The target is the DNA repair protein RecO: MAGSYKARGIVLHTVKYGESSLVAYLFTDVGGRQTYMIQGVRSSRGRGNKAALFQPMFLLEFEGVEQPHAEMHRMKEVRNLVPLSSVPFDVRKSTVSLFMAEVLYRLIREVEANEPLFDFLCSAVQQLDRMEQGVANFHLWFLVRLSAYLGFYPGNEYRDGGWFDIRSGLFCDAMPQHRTCMGPASARLLGGLMEREAAELDSLRLGRGERLEFMEAMLIFFGYHFDAIHSVQSLRILREVFC

The starting minibinder has 63 residues: MKKFERLIKEQADELNLDTDGLFDDKGKAKRFYKRAKRLLEKRDDFYGLFKYIILKFFKAEIF

Modelled complex:
């Protein structure tokens, strides 16, 4: 009948439900995308303000409870898996984490475990949390790395002066005839992001126009694989914060 | 600080809220905060959540 399980999860989105409850959308280690009803979470009872745990990209551990005839699971014994000490208190990091959460919320729909993706996401948000420099480039790096776990990472290596053919997912020596591509500046940036860890992002000296141009190209690239990327509202947000 | 002020003014314009003297007068800042919060606290869409993040940082910076 009802079953319980231990899980780790990443908060993607929450929606208010009734007077004191939340519907929480998580990406979990044991079951991929999962939805939870969190009752009494907006209660005024003492220090049990459970709602503070359900912020975008927060890392949780908990006991999940499912029932055979209910789509939403319940959650018990929830606590921070790894507290984020900077993200909720830094406007730039908060915006990036909201963007990460929205991308995952809209693109990742599978209810099956995907341990490599889960481990990547946990590592990514913790790297963002620890970052002191280069935050303005993190969302670009995140998209490039995420493409590997979604199955369309660029298929070859950047060469100096090259282009990137968005349709094929390959770097090339000249503008493709179809013209759906990144030019030399954006292709060079793509190659640079592929070679860097998050801690090295401060070495990128990018202007607003360069970030915007690259982001637009990445959206087209993602769009060949996930039409839902075009529904990500927080892209406007990133332009306002980092432009 | 000027980037933050520009960001606040852009968000305020989208909410049709007055920003005159906003960064020089705590009374105006409090009224702005209350009005913006009322408009935003019911929203669960990601764009609304972004505006709420910015509003929280306005409160922390000004108050």
């Amino acid at each position: 009948m009802a079953g319980s399980y231990k899980a780790r999860g990443i908060v993607l989105h929450t929606v208010k439900y009734g007077e004191s409850s939340l519907v929480a959308y998580l990406f979990t280690d044991v079951g991929g995308r999962q939805t939870y009803m969190i009752q009494g979470v907006r209660s005024s009872r003492g220090r049990g303000n459970k709602a503070a745990l359900f912020q975008p990209m927060f890392l949780l551990e908990f006991e999940g409870v499912e029932q055979p005839h209910a789509e939403m699971h319940r959650m018990k014994e929830v606590r921070n898996l790894v507290p984020l000490s900077s993200v909720p208190f830094d406007v730039r990091k908060s915006t990036v984490s909201l963007f990460m959460a929205e991308v995952l919320y809209r693109l990742i729909r599978e209810v099956e475990a995907n341990e490599p993706l889960f481990d990547f996401l946990c590592s990514a948000v913790q790297q963002l949390d620890r970052m002191e420099q280069g935050v303005a480039n993190f969302h670009l790096w995140f998209l490039v790395r995420l493409s590997a776990y979604l199955g369309f990472y660029p298929g070859n290596e950047y060469r100096d002066g090259g282009w990137f053919d968005i349709r094929s997912g390959l770097f090339c020596d000249a503008m493709p005839q179809h013209r759906t591509c990144m030019g030399p500046a954006s292709a060079r940036l793509l190659g640079g992001l592929m070679e860097r860890e998050a801690a090295e992002l401060d070495s990128l000296r990018l202007g607003r126009g360069e970030r915007l141009e690259f982001m637009e190209a990445m959206l087209i690239f993602f769009g060949y694989h996930f039409d839902a990327i075009h529904s990500v509202q927080s892209l406007r947000i990133l332009r306002e914060v980092f432009c | 600080m000027k980037k933050f002020e520009r960001l606040i003014k852009e968000q305020a314009d989208e909410l049709n809220l007055d920003t005159d003297g906003l960064f020089d007068d705590k009374g105006k800042a409090k009224r702005f905060y209350k009005r913006a919060k009322r408009l935003l606290e019911k929203r669960d869409d990601f764009y609304g959540l972004f505006k709420y993040i910015i509003l929280k940082f306005f409160k922390a910076e000004i108050f």

The site on RecO includes a strand running from L12 to K16, a loop from P88 to D90, a helical surface from V91 to R106, and another helix bearing Q233, R236, I237, E240 and V241. The binder meets it with helices 1 and 3, the end of helix 2 and the loop that follows. All structures and binding outcomes here come from computer prediction, with none measured. Each mutant is made from, and compared with, the parent sequence, meaning the best design so far.

Q: What does F46D, in the binder's helix 3, do?

A: It is predicted to weaken binding greatly. F46 rests against RecO's H13, L98, E102 and Y105, and its backbone hydrogen-bonds to Q233. With aspartate, the model cannot place the binder reliably. A small, charged side chain probably leaves the pocket unfilled and may repel the target's E102.

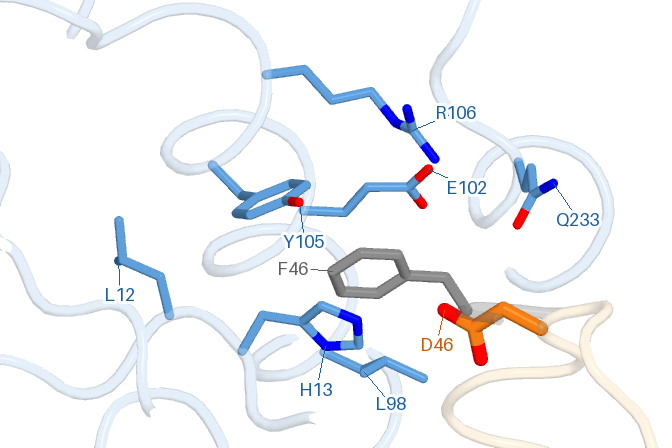
F46D laid onto the parent's pose near RecO's H13, L98, E102 and Y105, with the old side chain gray, the new one orange and target residues blue. The close-ups each come from a single predicted structure, whose polar contacts are dashed; the description keeps to bonds found in a majority of the models.

Q: And F46I at the same position?

A: This too is a large predicted loss, with no dependable complex. Isoleucine is hydrophobic, but it is shorter than phenylalanine and branches near the backbone, so it may not cover the surface that the flat ring does.

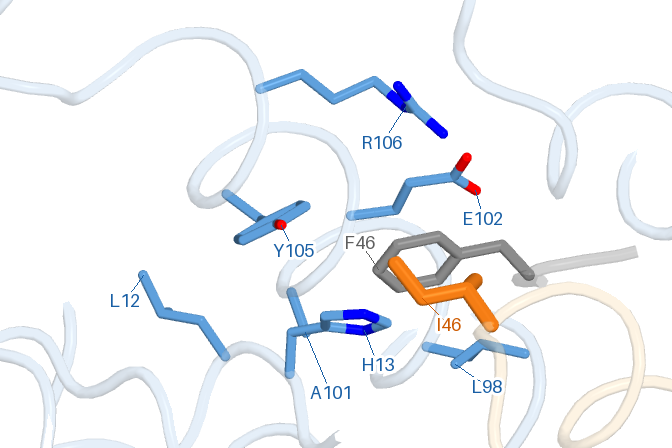
F46I beside RecO's H13, L98, E102 and Y105.

Q: How does D44E/D45N/F50Y fare?

A: By the model, it is far less likely to bind, and its placement is uncertain. In the parent, loop residue D44 forms a salt bridge with RecO's K16 and hydrogen bonds along that strand, while D45 only grazes Q233. F50 lies against the target's T95, I237 and V241. A longer acid could misalign the loop, or tyrosine's hydroxyl could be awkward to bury, but these effects cannot be separated.

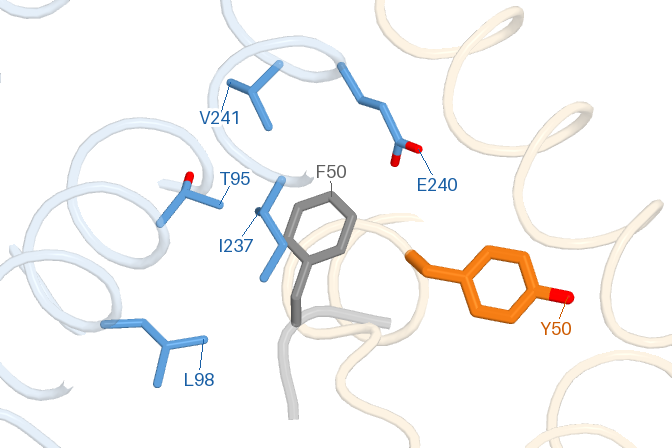
F50Y laid onto the parent's pose near RecO's T95, I237 and V241.

Q: What follows from I54P, in helix 3?

A: Binding is predicted to weaken, and no trustworthy pose emerges. I54 only brushes RecO's V91, so lost contact explains little. Proline lacks the backbone NH that a helix needs, and probably distorts the binder's main contact helix.

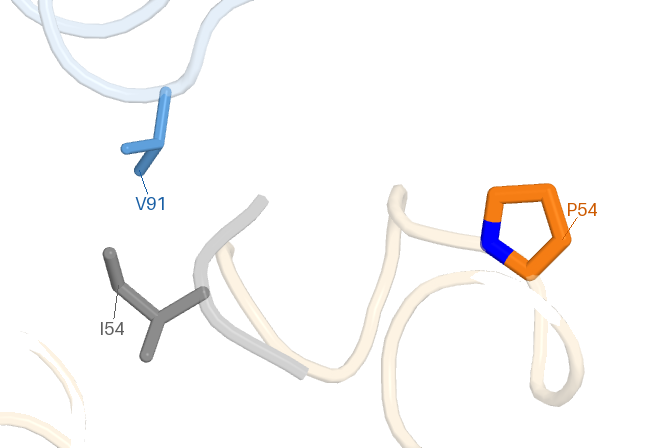
I54P laid onto the parent's pose beside RecO's V91.

Q: What happens with F46L?

A: The model predicts a large loss and again finds no convincing arrangement. Leucine is hydrophobic without isoleucine's early branch, yet it does not replace the ring between RecO's H13 and Y105. The pocket seems to select for shape as well as hydrophobicity.

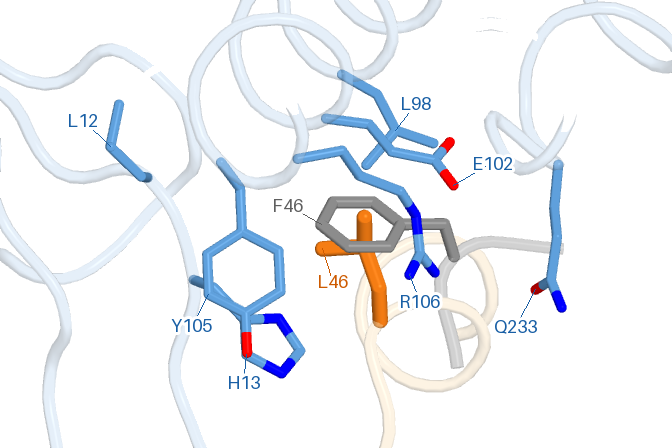
F46L among RecO's H13, L98, E102 and Y105.

Q: What about L49K, also in helix 3?

A: It is predicted to strengthen binding. L49 leans on RecO's L98. Lysine keeps that contact and adds hydrogen bonds to the target's H13 and T14, including the T14 backbone. Its hydrocarbon stem apparently stands in for leucine while its amine reaches the strand. Elsewhere, the binder's Q11 loses its hydrogen bond to RecO's E240, and the binder's E14 is no longer close to that like charge. This mutant becomes the parent sequence.

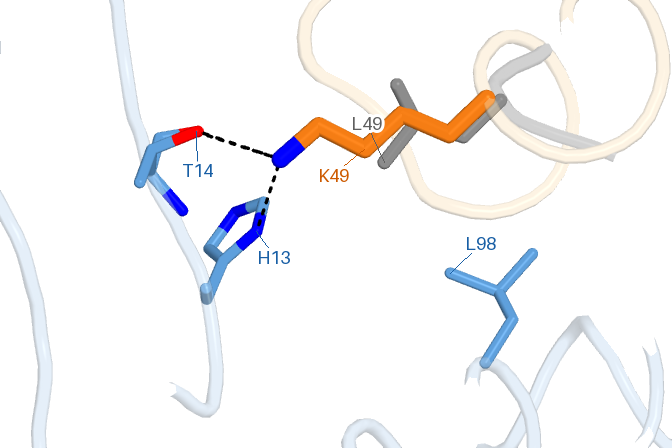
L49K with RecO's H13, T14 and L98.

Q: How does I8V/E10K/F57L compare with that parent?

A: It gives a large predicted gain. Position 8 has no stable contact with RecO before or after. In helix 1, E10 sits near the target's E240, whereas K10 packs against it, plausibly relieving repulsion. In helix 3, L57 keeps F57's contacts with RecO's F89 and V91 but drops those with D90 and S94.

The binder's Q11 and Y47 now hydrogen-bond to RecO's E240, although its E14 is near that acid again. Meanwhile Y47 loses its backbone bond to the target's Q233, K49 leaves L98, and F50 leaves T95. No single mutation can take the credit, and all three are carried into the new parent sequence.

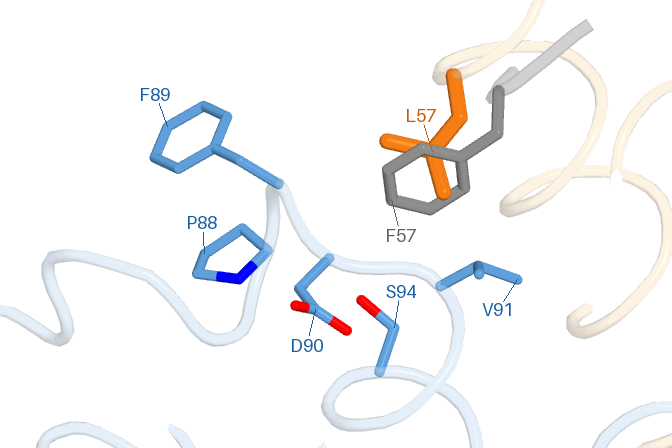
F57L near RecO's F89, D90, V91 and S94.

Q: What is the effect of I53K, in helix 3?

A: The mutant is less likely to bind, by the model. I53 packs against RecO's S94, while lysine instead hydrogen-bonds to Q55 and the backbone of P88. The binder's L7 and D44 gain contacts, but its Q11 loses the bond to the target's E240. The new polar bonds, which compete with water, may not repay the lost packing.

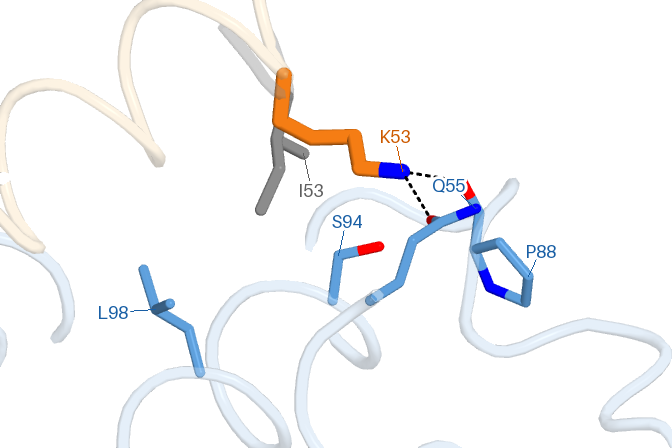
I53K with RecO's Q55, P88, S94 and L98.

Q: Where does K10E/Y47E/I53Q lead?

A: To a predicted loss, with the binder in a shifted pose. E10 trades packing on RecO's E240 for a salt bridge with R236. E47 gives up tyrosine's contacts with the target's I237 and E240, making a backbone hydrogen bond to Q233 instead. Q53 hydrogen-bonds to RecO's S94, T95 and the V91 backbone, and nestles against L98 and I237. However, the binder's D44 loses its salt bridge to K16, and Q11 its bond to E240. The new contacts apparently fail to compensate, though no one mutation can be blamed.

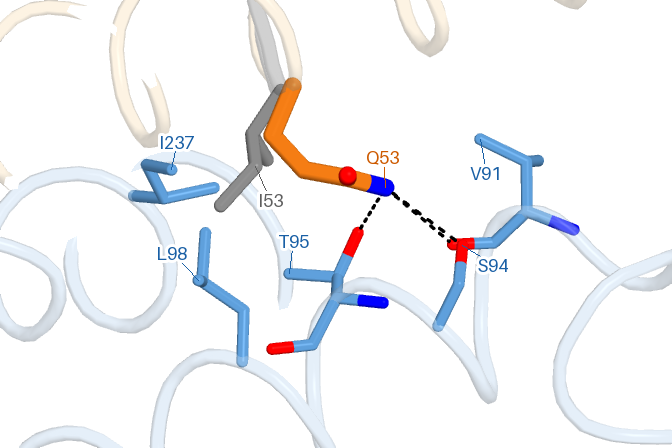
I53Q near RecO's V91, S94, T95, L98 and I237, with the parent laid onto the new pose.

Q: What does F50I do?

A: It is predicted to weaken binding sharply, leaving no reliable pose. F50 covers RecO's I237 and V241, and the smaller isoleucine probably cannot span that hydrophobic patch. Together with the earlier mutant containing F50Y, this suggests a preference for an unsubstituted ring.

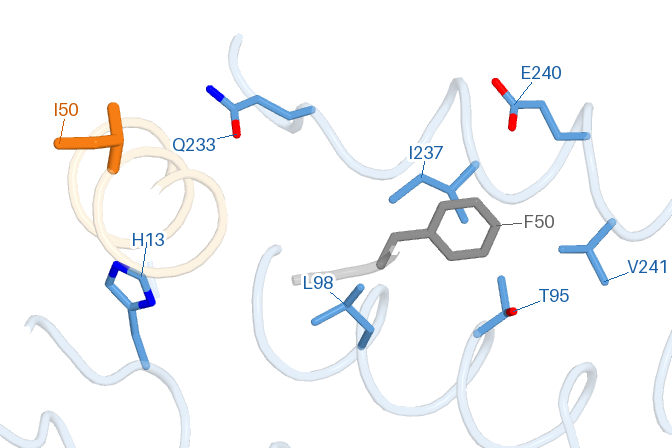
F50I laid onto the parent's pose near RecO's I237 and V241.

Q: And L57I?

A: Predicted binding is essentially unchanged. Isoleucine touches RecO's F89 and V91 just as leucine does, and the binder's F4 and I54 also settle against V91. This patch seems to accept either shape. The parent sequence keeps L57.

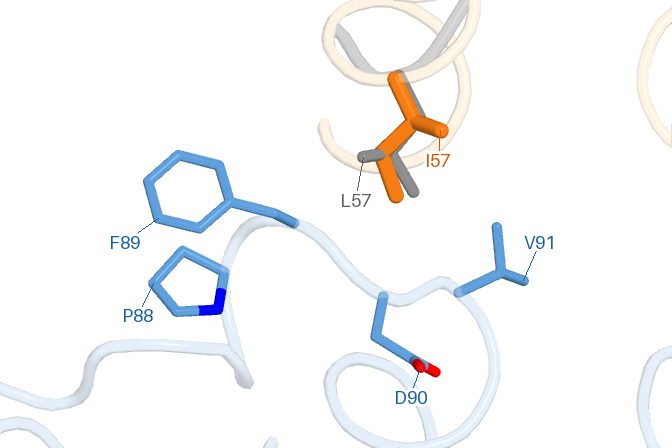
L57I beside RecO's F89 and V91.

Q: What comes of K3R, in helix 1?

A: The model sees neither a clear gain nor a clear loss. K3 hydrogen-bonds to the backbone of RecO's V241, whereas arginine only skims V241 and C243. The binder's Y47 gains a hydrogen bond to the target's R236. Either these changes offset each other or the lysine's bond matters little. K3 stays.

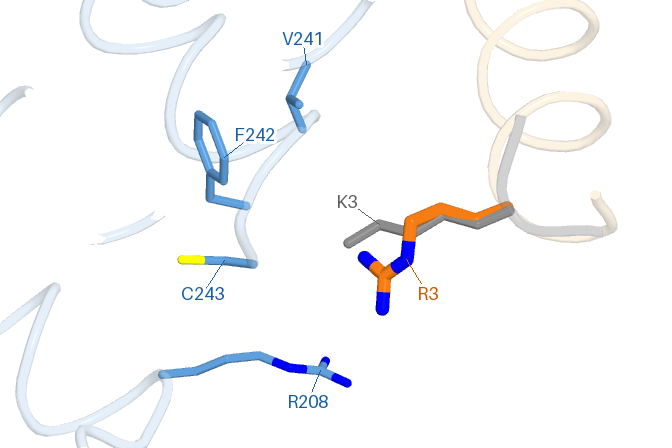
K3R near RecO's V241, F242 and C243.

Q: How does L7F/D44Y/F46V fare?

A: It is much less likely to bind, by the model, which settles on no credible complex. L7 makes only glancing contact with RecO's V91, E240 and V241. Tyrosine cannot reproduce D44's salt bridge to the target's K16, and valine removes the F46 ring. The earlier single mutations suggest that losing the ring could suffice, but the other changes may contribute.

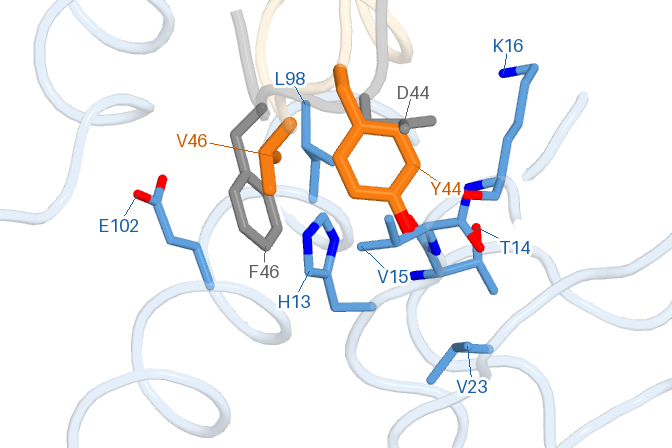
F46V and D44Y laid onto the parent's pose near RecO's H13, V15, K16 and L98.

Q: What about Y47K, in helix 3?

A: The predicted loss is large. Y47 packs on RecO's I237 and E240 and hydrogen-bonds to E240. Lysine does neither, and it sits near the target's positive R236. The binder's F50 regains contact with T95, evidently without making up the difference. Glutamate here also forfeits that packing, which suggests that the ring matters beyond any charge effect.

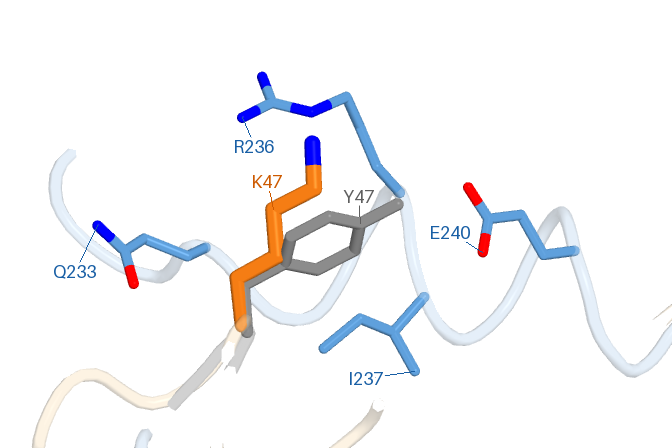
Y47K with RecO's R236, I237 and E240.

Q: What is the result of K3M/D45S/F46W?

A: Binding is predicted to weaken greatly, and the pose is unresolved. Methionine cannot make K3's side-chain hydrogen bond to RecO's V241 backbone, while serine replaces an aspartate that hardly reaches Q233. Tryptophan is aromatic but may be too bulky for the pocket F46 occupies, although this mutant does not isolate that effect.

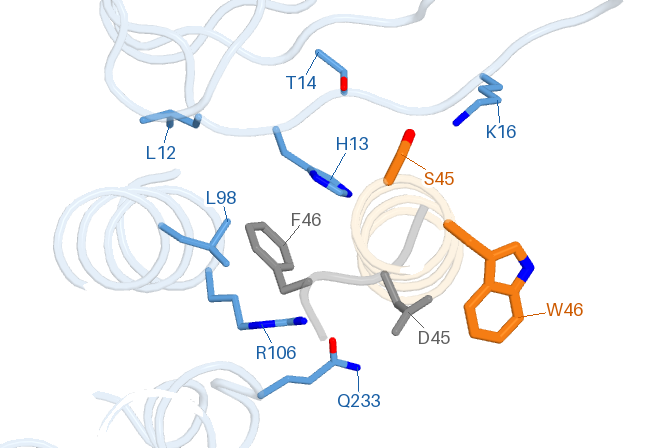
F46W and D45S laid onto the parent's pose near RecO's H13, K16, L98 and Q233.

The best design overall carries I8V/E10K/L49K/F57L: MKKFERLVKKQADELNLDTDGLFDDKGKAKRFYKRAKRLLEKRDDFYGKFKYIILKLFKAEIF

It is predicted to bind far better than the starting design, and the model is confident in its interface.

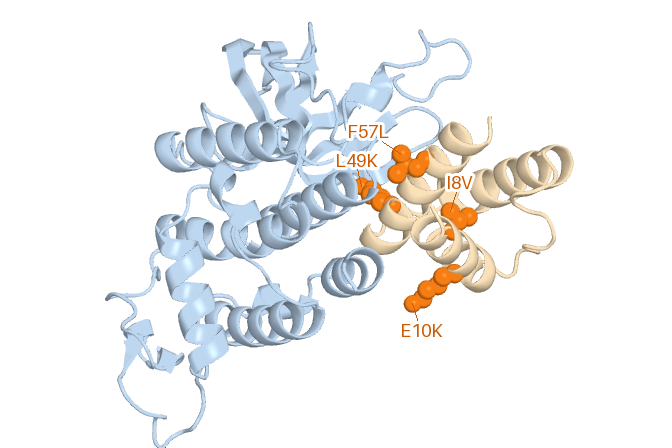
The final complex, with RecO pale blue, the binder pale orange and side chains that differ from the start as orange spheres.

For RecO, the predictions favor an interface built on the binder's helix 3. Position 46 wants phenylalanine against the target's H13, L98, E102 and Y105, and position 50 wants another over I237 and V241. Tyrosine suits position 47, packing on I237 and hydrogen-bonding to E240. Lysine at 49 reaches RecO's H13 and T14, isoleucine is preferred to lysine at 53, and either leucine or isoleucine serves at 57.

Around this core, the favored design keeps D44 paired with the target's K16 and places K10 and Q11 against E240, although none of these is tested alone. The predictions argue against replacing the rings at 46 and 50 with aliphatic side chains, putting a charge at 46 or 47, introducing proline into helix 3, and giving up established packing merely to add hydrogen bonds.